The target is the ASCH domain-containing protein from Cyanophyceae, and the binder is a 65-residue minibinder.

Target: MRIISLHQPWALLVAMNLKRFETRSWATPYRGKLAIHAAKRSVDSDGFLLIRKAFELDGRDFQQEQGWVEGLQFGCILAIADLTDCLLMESHPKIGAYYVEQNITLHAQGKPNAIIIETASDLERAVGDWRPGRYAWKLENIRPIANPIYYRGRQGLTIIREPMVVQQIEEQLALTDRIEQQLQAIKEAV
Starting binder: MEKITFEEAKEMIKRLGEEPATVIFREKNNNEYIVTIFKQGKQFQASGLTKEEYKKLKKMAKEKL

The predicted pose of the binder on its target:
């Protein structure tokens, strides 16, 4: 399993599914499970303002949200994501930051080109660095872990080599799955 | 810019490959879903889409690939 380190509050925002793209100056061919690690650096007042802004852009009442305080931890693994794509950032004067999914099949058939563009949302632009030539790492299926796993962060995209850490991650994910299944069964029975 | 419905956008996406076109999928804050289609020097826009409608249009566009 690979791991990437983010400063807070960006690690929290990924864990809460408020930040769905990690923005980097470099690309990766890696696809698969990605542990989201919170670096040891503390959060300043700008960081707290960013948390509030992210909630408001997602249409949530920040004053009613209490769970983010518990997720604001340091030097630990907070969540597991699926890294499903790595997309080059572009910019357009009328639409802002975006990434391009070209229609290669139509090109191969000699048909007129159909260009498909997806833009970064206002929320994604607020919580990421969306400049031309950078890369958006698409994160899907965000799975926060209930008990943080303390781990020394490293620069870049690295591998978790400790079998016990991988086992702790799998145990946390399995526990979360059982709890969610139990809660859903109770809701459907009512 | 010409405002279009989900069904009109769907028909335009079905015809991808018949003429040069650009399709822009925009997700704005508060879950606003917008699809803009540029073709023949004109701009067509479907707004107020549900998340499900937006996903369907995007899936259809990728299937034309």

Everything here is computed, not measured: the structures are models, and whether a substitution strengthens, weakens or preserves binding is a computational judgment too.

The first round tries E27P on the starting binder. Glu27 sits on the binder's first strand and makes only slight contact with the target's Thr119, Ala120, Ser121 and Asp122. The E27P change seems to help, and the predicted gain is large, so it becomes the template. Pro27 now rests against the target's Glu118 and Ser121. A likely reason is that the rigid proline ring holds this stretch of the strand in a shape that suits the surface, where the flexible, charged glutamate found little to do.

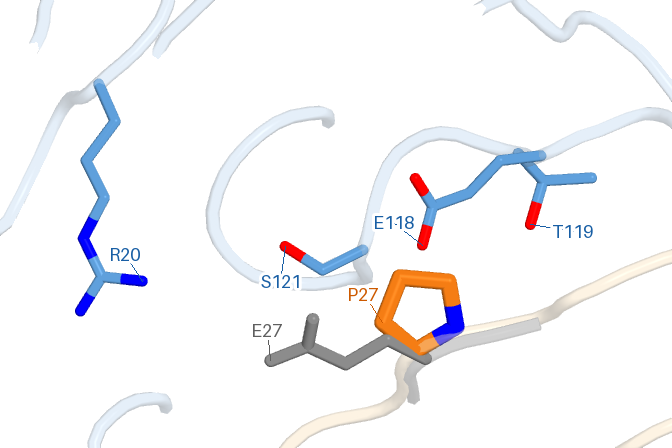
Close-up of E27P, with the old side chain in gray, the new one in orange and the target's Arg20, Glu118, Thr119 and Ser121 in blue. The close-ups each come from a single predicted structure, whose polar contacts are dashed; only those that persist from model to model count as bonds in the text.

Next comes P20F + K58H. Pro20, in the loop before the first strand, just grazes the target's Asn113. Lys58, on the second helix, lies against Glu118 and forms a salt bridge with it. In terms of predicted binding, P20F + K58H is neither a gain nor a loss relative to the template, which stays as it was. Phe20 reaches Pro112, Asn113 and Ile115, while His58 leaves Glu118 and hydrogen-bonds to Glu101 instead. Perhaps the larger aromatic surface at 20 offsets the lost salt bridge at 58.

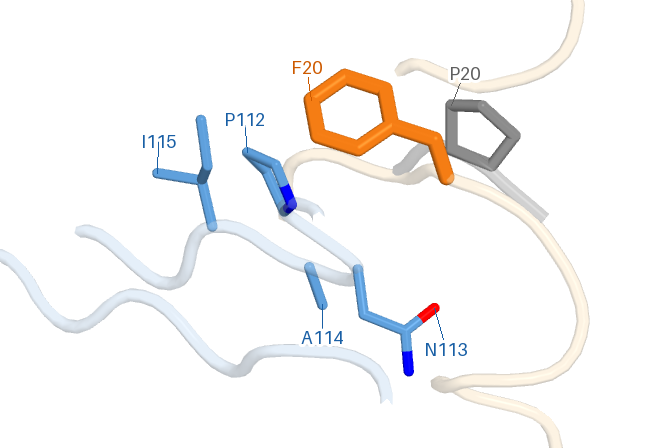
Close-up of P20F beside the target's Pro112, Asn113, Ala114 and Ile115.

This round pairs E19S + V23A. Glu19 is a loop residue with a faint touch on the target's Asn113. Val23, mid-strand, pairs backbone to backbone with Ile115 and Ile117. E19S + V23A vs. the template: weaker, by prediction, and not carried forward. Yet Ser19 keeps the same faint touch and Ala23 keeps both backbone pairings. What disappears is elsewhere: the binder's Arg26 loses Ile95 and its Phe38 loses His92. Those losses may contribute, but the contacts don't show which substitution is responsible.

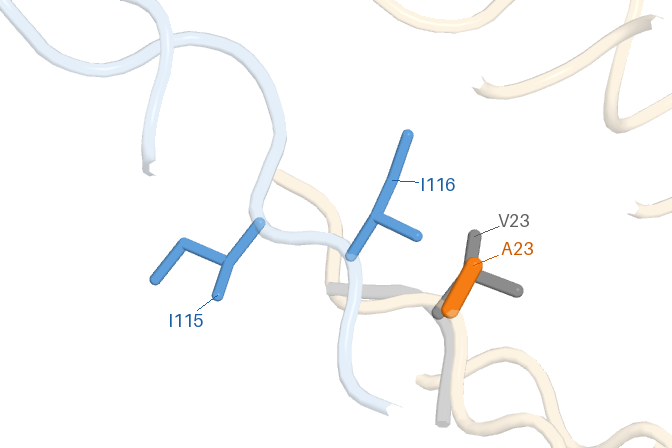
Close-up of V23A beside the target's Ile115 and Ile116.

Now P27L + L65N. Pro27 contacts the target's Glu118 and Ser121, and Leu65, at the binder's C-terminal end, contacts Gln102 and Ile104. Predicted binding verdict with P27L + L65N in the binder: much worsened, so the template stands. The model can't place either new side chain with confidence, so there are no new contacts to interpret. One possible factor is that leucine lacks proline's rigidity, but the two changes aren't separated here.

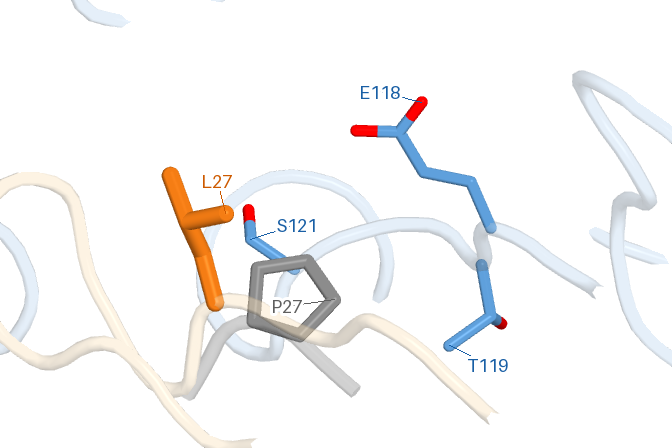
Close-up of P27L beside the target's Glu118, Thr119 and Ser121.

Staying on the first strand, the next round is R26Q + K28I. Arg26 leans on the target's Ile95, and Lys28 contacts Asp122 and forms a salt bridge with it. The pair seems to help, with a plain predicted gain, and becomes the new template. Gln26 moves to Thr119, a polar partner for a polar side chain. Ile28 gives up the salt bridge, but its backbone now pairs with that of Asp122, which may compensate. Neither substitution can claim the credit alone.

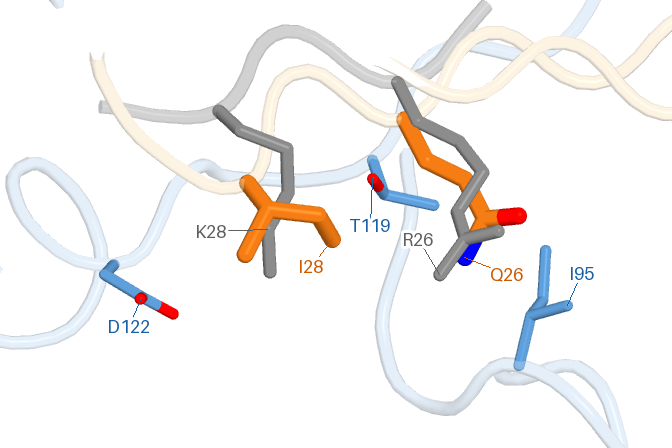
Close-up of K28I and R26Q beside the target's Ile95, Thr119 and Asp122.

E19V + N29K follows. Glu19 lightly touches the target's Pro112 and Asn113, and Asn29, near the end of the strand, lightly touches Asp122. In terms of binding, E19V + N29K is predicted to be a step backward from the template, so it is dropped. Val19 touches the same two residues as before. Lys29 makes firmer contact with Asp122, which looks sensible on charge, but the neighboring Asn30 loses its side-chain hydrogen bond to the backbone of Asp58. That loss may matter, though the contacts leave the result only partly explained.

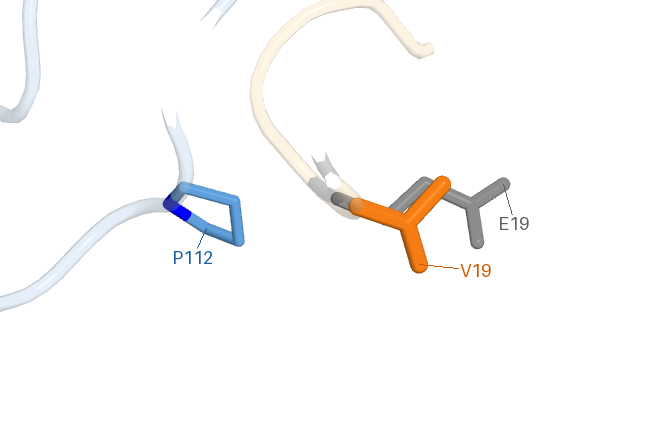
Close-up of E19V beside the target's Pro112.

Three strand positions change at once in T22V + I24V + P27E. Thr22 contacts the target's Ile115, Ile24 contacts Ile95 and Ile117, and Pro27 contacts Glu118. T22V + I24V + P27E vs. the template: far weaker, as modelled, and discarded. The two valines hold their hydrophobic neighbors, with Val22 even adding Ile117. Glu27 loses its contact with Glu118 and makes a backbone hydrogen bond to Thr119, while Ile28, Asn30 and Tyr54 each lose a hydrogen bond to the target. Returning a negative charge close to acidic Glu118 is a plausible contributor, but the trio isn't separated.

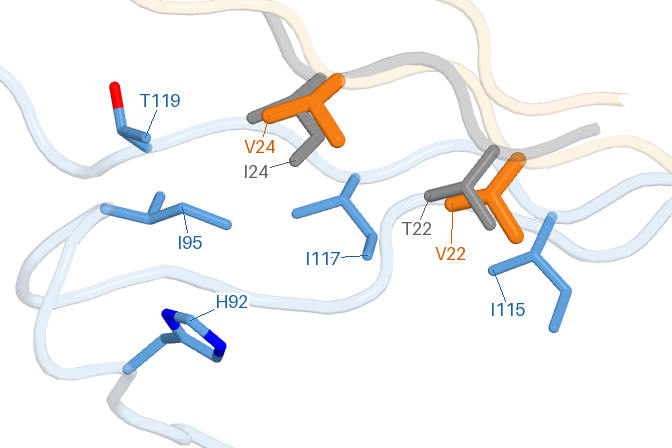
Close-up of I24V and T22V beside the target's His92, Ile95, Ile115, Ile117 and Thr119.

Next is P20F + N30P + L65N. Pro20 rests on the target's Pro112, the side chain of Asn30 hydrogen-bonds to the backbone of Asp58, and Leu65 contacts Gln102. Predicted binding verdict with all three in the binder: steady, so the template doesn't change. Phe20 reaches Asn113 and Ile115, Pro30 still touches Asp58 without the hydrogen bond, and Asn65 stays on Gln102. The bigger aromatic group at 20 may be making up for what is lost at 30.

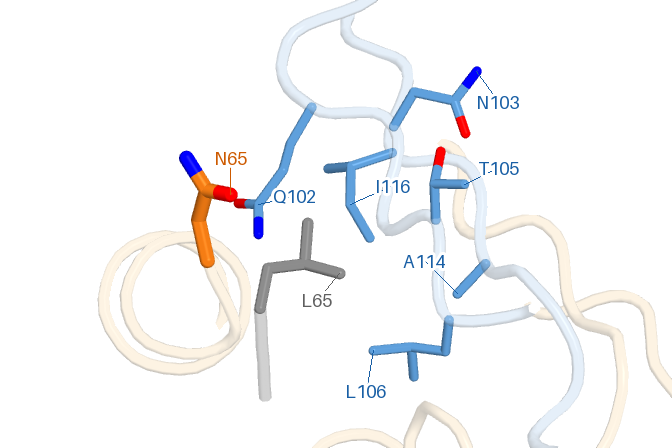
Close-up of L65N beside the target's Gln102, Asn103, Thr105, Leu106, Ala114 and Ile116.

This round is P27I + K62L. Pro27 sits on the target's Glu118. Lys62, on the second helix, forms a salt bridge with Glu101 but also has the like-charged Lys138 nearby. The combination seems to hurt, and the predicted loss is large, so the template is kept. Ile27 finds no lasting partner on the target, and Leu62 turns to Ile116. Losing the charge pairing with Glu101 probably costs something, but so might losing proline at 27, and this round can't divide the blame.

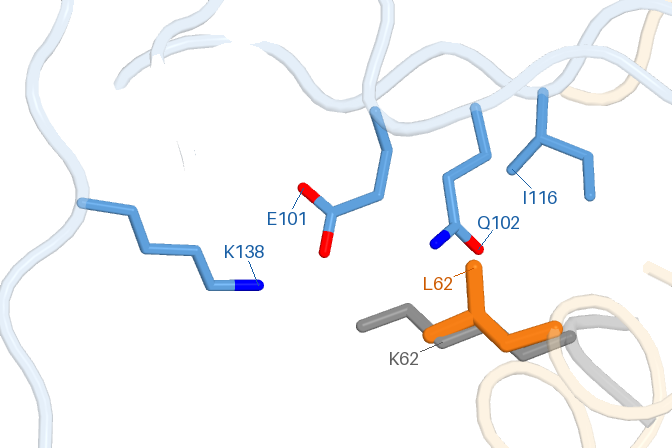
Close-up of K62L beside the target's Glu101, Gln102, Ile116 and Lys138.

V23A is now tried by itself. Val23 pairs its backbone with the target's Ile115 and Ile117. In terms of binding, V23A is predicted to be neither a gain nor a loss relative to the template, which stays put. Ala23 makes the same two backbone pairings. That fits a position where the backbone does the work and the size of the side chain matters little.

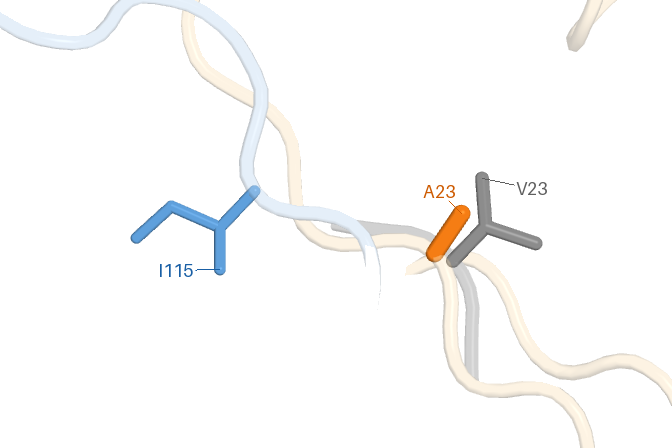
Close-up of V23A beside the target's Ile115.

P20F + V23A + K58H brings together three substitutions seen before. In the template, Pro20 contacts the target's Pro112, Val23 makes its backbone pairings with Ile115 and Ile117, and Lys58 contacts Glu118 and forms a salt bridge with it. P20F + V23A + K58H vs. the template: stronger, by prediction, and this is the new template. Phe20 spreads over Gly110, Lys111 and Pro112, Ala23 keeps both pairings, and His58 stays against Glu118 without the salt bridge. Phenylalanine's larger surface is a reasonable suspect, but only the combination has earned the gain.

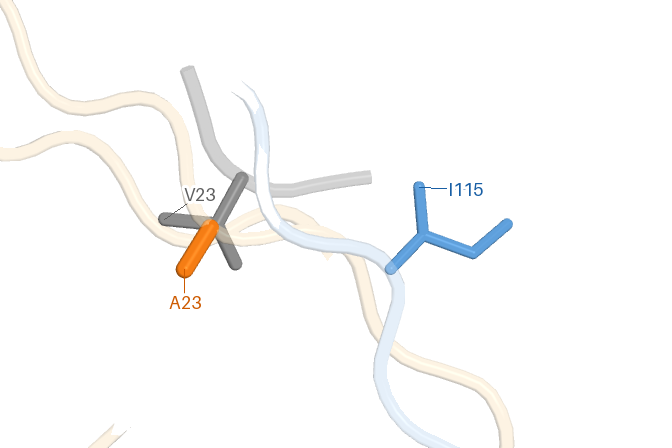
Close-up of V23A, in the round with P20F and K58H, beside the target's Ile115.

N29G goes in alone. Asn29 has only a light touch on the target's Asp122. Predicted binding verdict with N29G in the binder: worsened, so it isn't kept. Gly29 has no lasting contact, and its neighbors suffer: Ile28 loses its backbone pairing with Asp122, and Asn30 loses its hydrogen bond to the backbone of Asp58. Glycine, with no side chain, probably leaves this stretch too flexible to hold those neighbors in place.

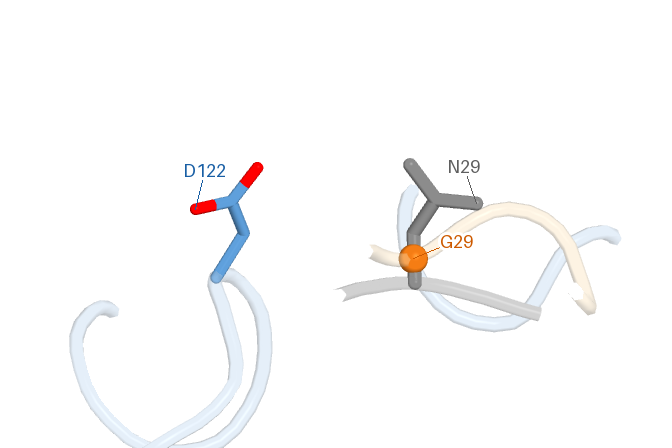
Close-up of N29G beside the target's Asp122.

T22I is another single substitution. Thr22 contacts the target's Ile115 and Ile117. The change seems to do nothing to predicted binding, and the template remains. Ile22 keeps Ile115 but drops Ile117. Around it, Phe20 trades Lys111 for Ile115, and His58 swaps Glu118 for Glu101. The greasier side chain suits an isoleucine neighbor, but these exchanges seem to cancel out.

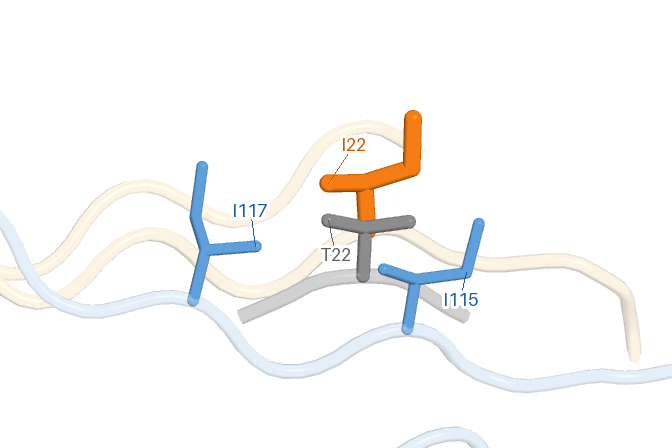
Close-up of T22I beside the target's Ile115 and Ile117.

Now F20S + F25D + K51W. Phe20 covers the target's Gly110, Lys111 and Pro112. Phe25 contacts Ile116 and Glu118, and its backbone pairs with Ile117 and Thr119. Lys51, on the second helix, sits near the like-charged Arg20. In terms of binding, F20S + F25D + K51W is predicted to be a large step backward from the template, and it is rejected. None of the new side chains can be placed reliably. Swapping an aromatic ring for a negative charge beside Glu118 is a likely problem, though all three changes are tangled together.

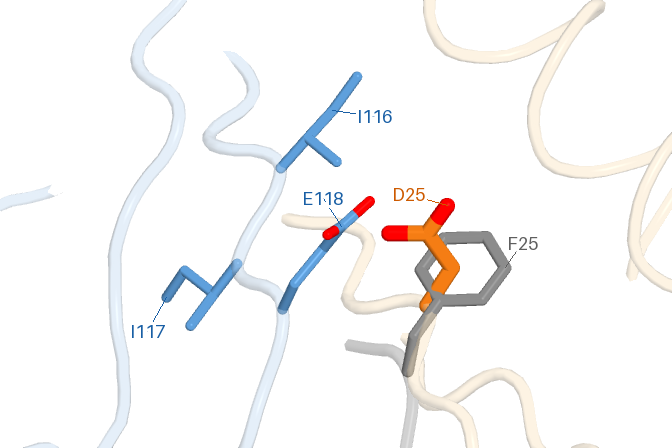
Close-up of F25D beside the target's Ile116, Ile117 and Glu118.

A21V + Q26L + Y54F is next. Ala21 pairs its backbone with the target's Ile115, Gln26 lightly touches Ile95 and Thr119, and Tyr54, on the second helix, hydrogen-bonds to Glu118. A21V + Q26L + Y54F vs. the template: far weaker, as computed, so the template holds. Val21 loses the backbone pairing and only skims Asn113, Leu26 settles on Ile95, and Phe54 has no lasting contact. Phenylalanine lacks tyrosine's hydroxyl, so the lost bond to Glu118 makes sense, but its share of the damage is unknown.

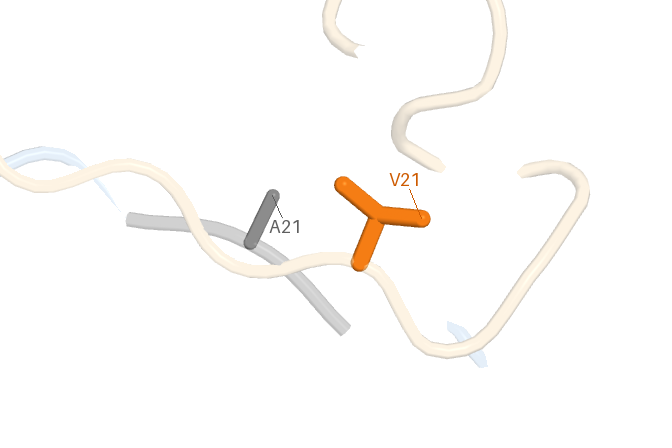
Close-up of A21V, where no target residue is close enough to be drawn.

E63A looks at the second helix again. Glu63 has no lasting contact with the target. Predicted binding verdict with E63A in the binder: steady, and the template is unchanged. Ala63 has no lasting contact either, so this side chain probably sits too far from the target to matter.

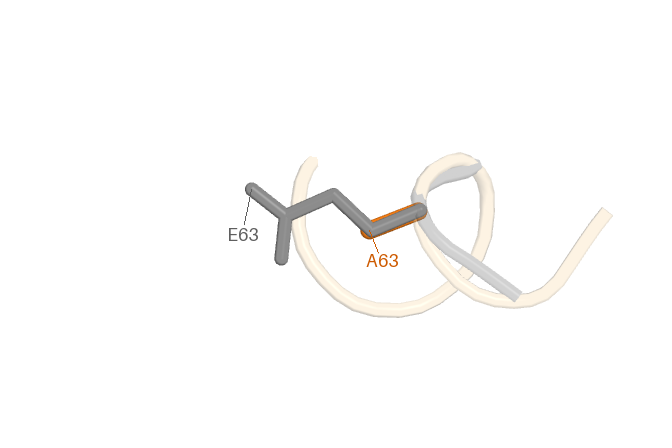
Close-up of E63A, where no target residue is close enough to be drawn.

E19G returns to the loop. Glu19 lightly touches the target's Pro112 and Asn113. The substitution seems to do nothing to predicted binding, and the template stays. Gly19 touches the same two residues just as lightly, which suggests that the glutamate side chain contributes little here.

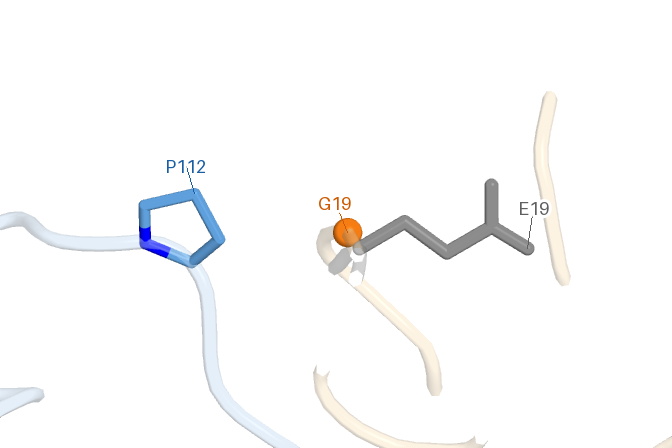
Close-up of E19G beside the target's Pro112.

P27R tests a positive charge at 27. Pro27 rests on the target's Glu118. In terms of binding, P27R is predicted to be a big step backward from the template, so proline stays. The model finds no reliable position for Arg27. Opposite charge to Glu118 evidently isn't enough in the prediction. A long, flexible side chain is probably a poor stand-in for a compact, rigid one.

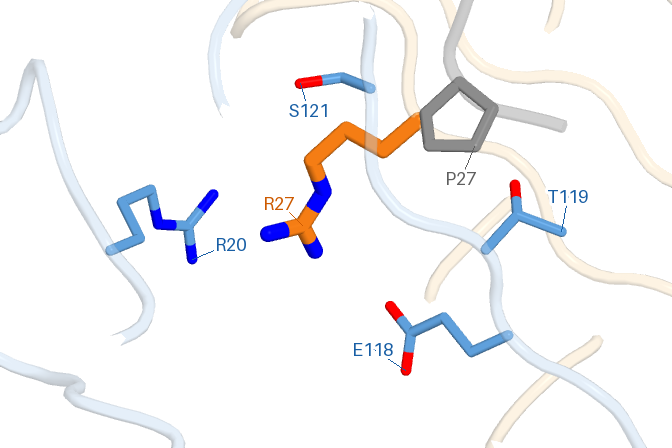
Close-up of P27R beside the target's Arg20, Glu118, Thr119 and Ser121.

That leaves the template from the P20F + V23A + K58H round as the overall best. It also carries E27P, R26Q and K28I, and is predicted to bind far better than the starting binder.

Final binder: MEKITFEEAKEMIKRLGEEFATAIFQPINNNEYIVTIFKQGKQFQASGLTKEEYKKLHKMAKEKL

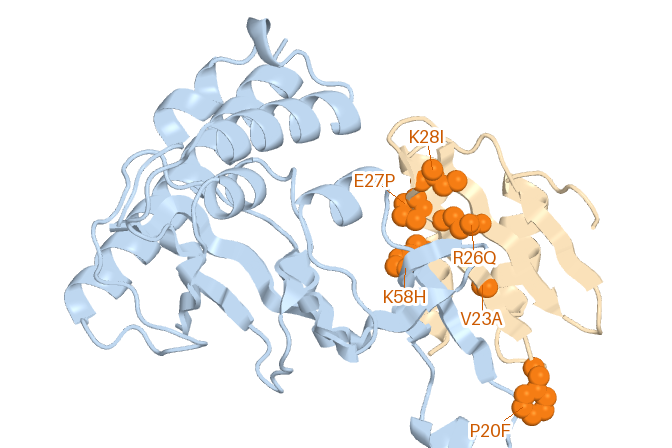
The whole final complex, with the target in pale blue, the binder in pale orange and the side chains that differ from the start as orange spheres.

So what does this target want from a binder? The predictions favor a first strand that pairs its backbone with the target's 115 to 122 stretch, and proline at 27. That is the clearest lesson: proline beats glutamate and arginine in single swaps, and the rounds that bring in leucine, isoleucine or glutamate alongside other changes also lose heavily. Keep Asn29, since glycine alone is worse and lysine fares worse in a pair. Isoleucine at 28 and glutamine at 26 arrive together, so treat them as a set.

A broad aromatic at 20 looks useful over Gly110 to Pro112, but only in combination. On the second helix, Tyr54 and Lys62 offer polar and charged partners for Glu118 and Glu101. Keeping them, along with Phe25, is sensible, though each was changed only in company. Position 58 accepts lysine or histidine. Position 23 mostly needs its backbone, 22 takes threonine or isoleucine, and 19 and 63 have room to vary. Above all, avoid charged or flexible side chains at 27, and be wary of adding negative charge near Glu118.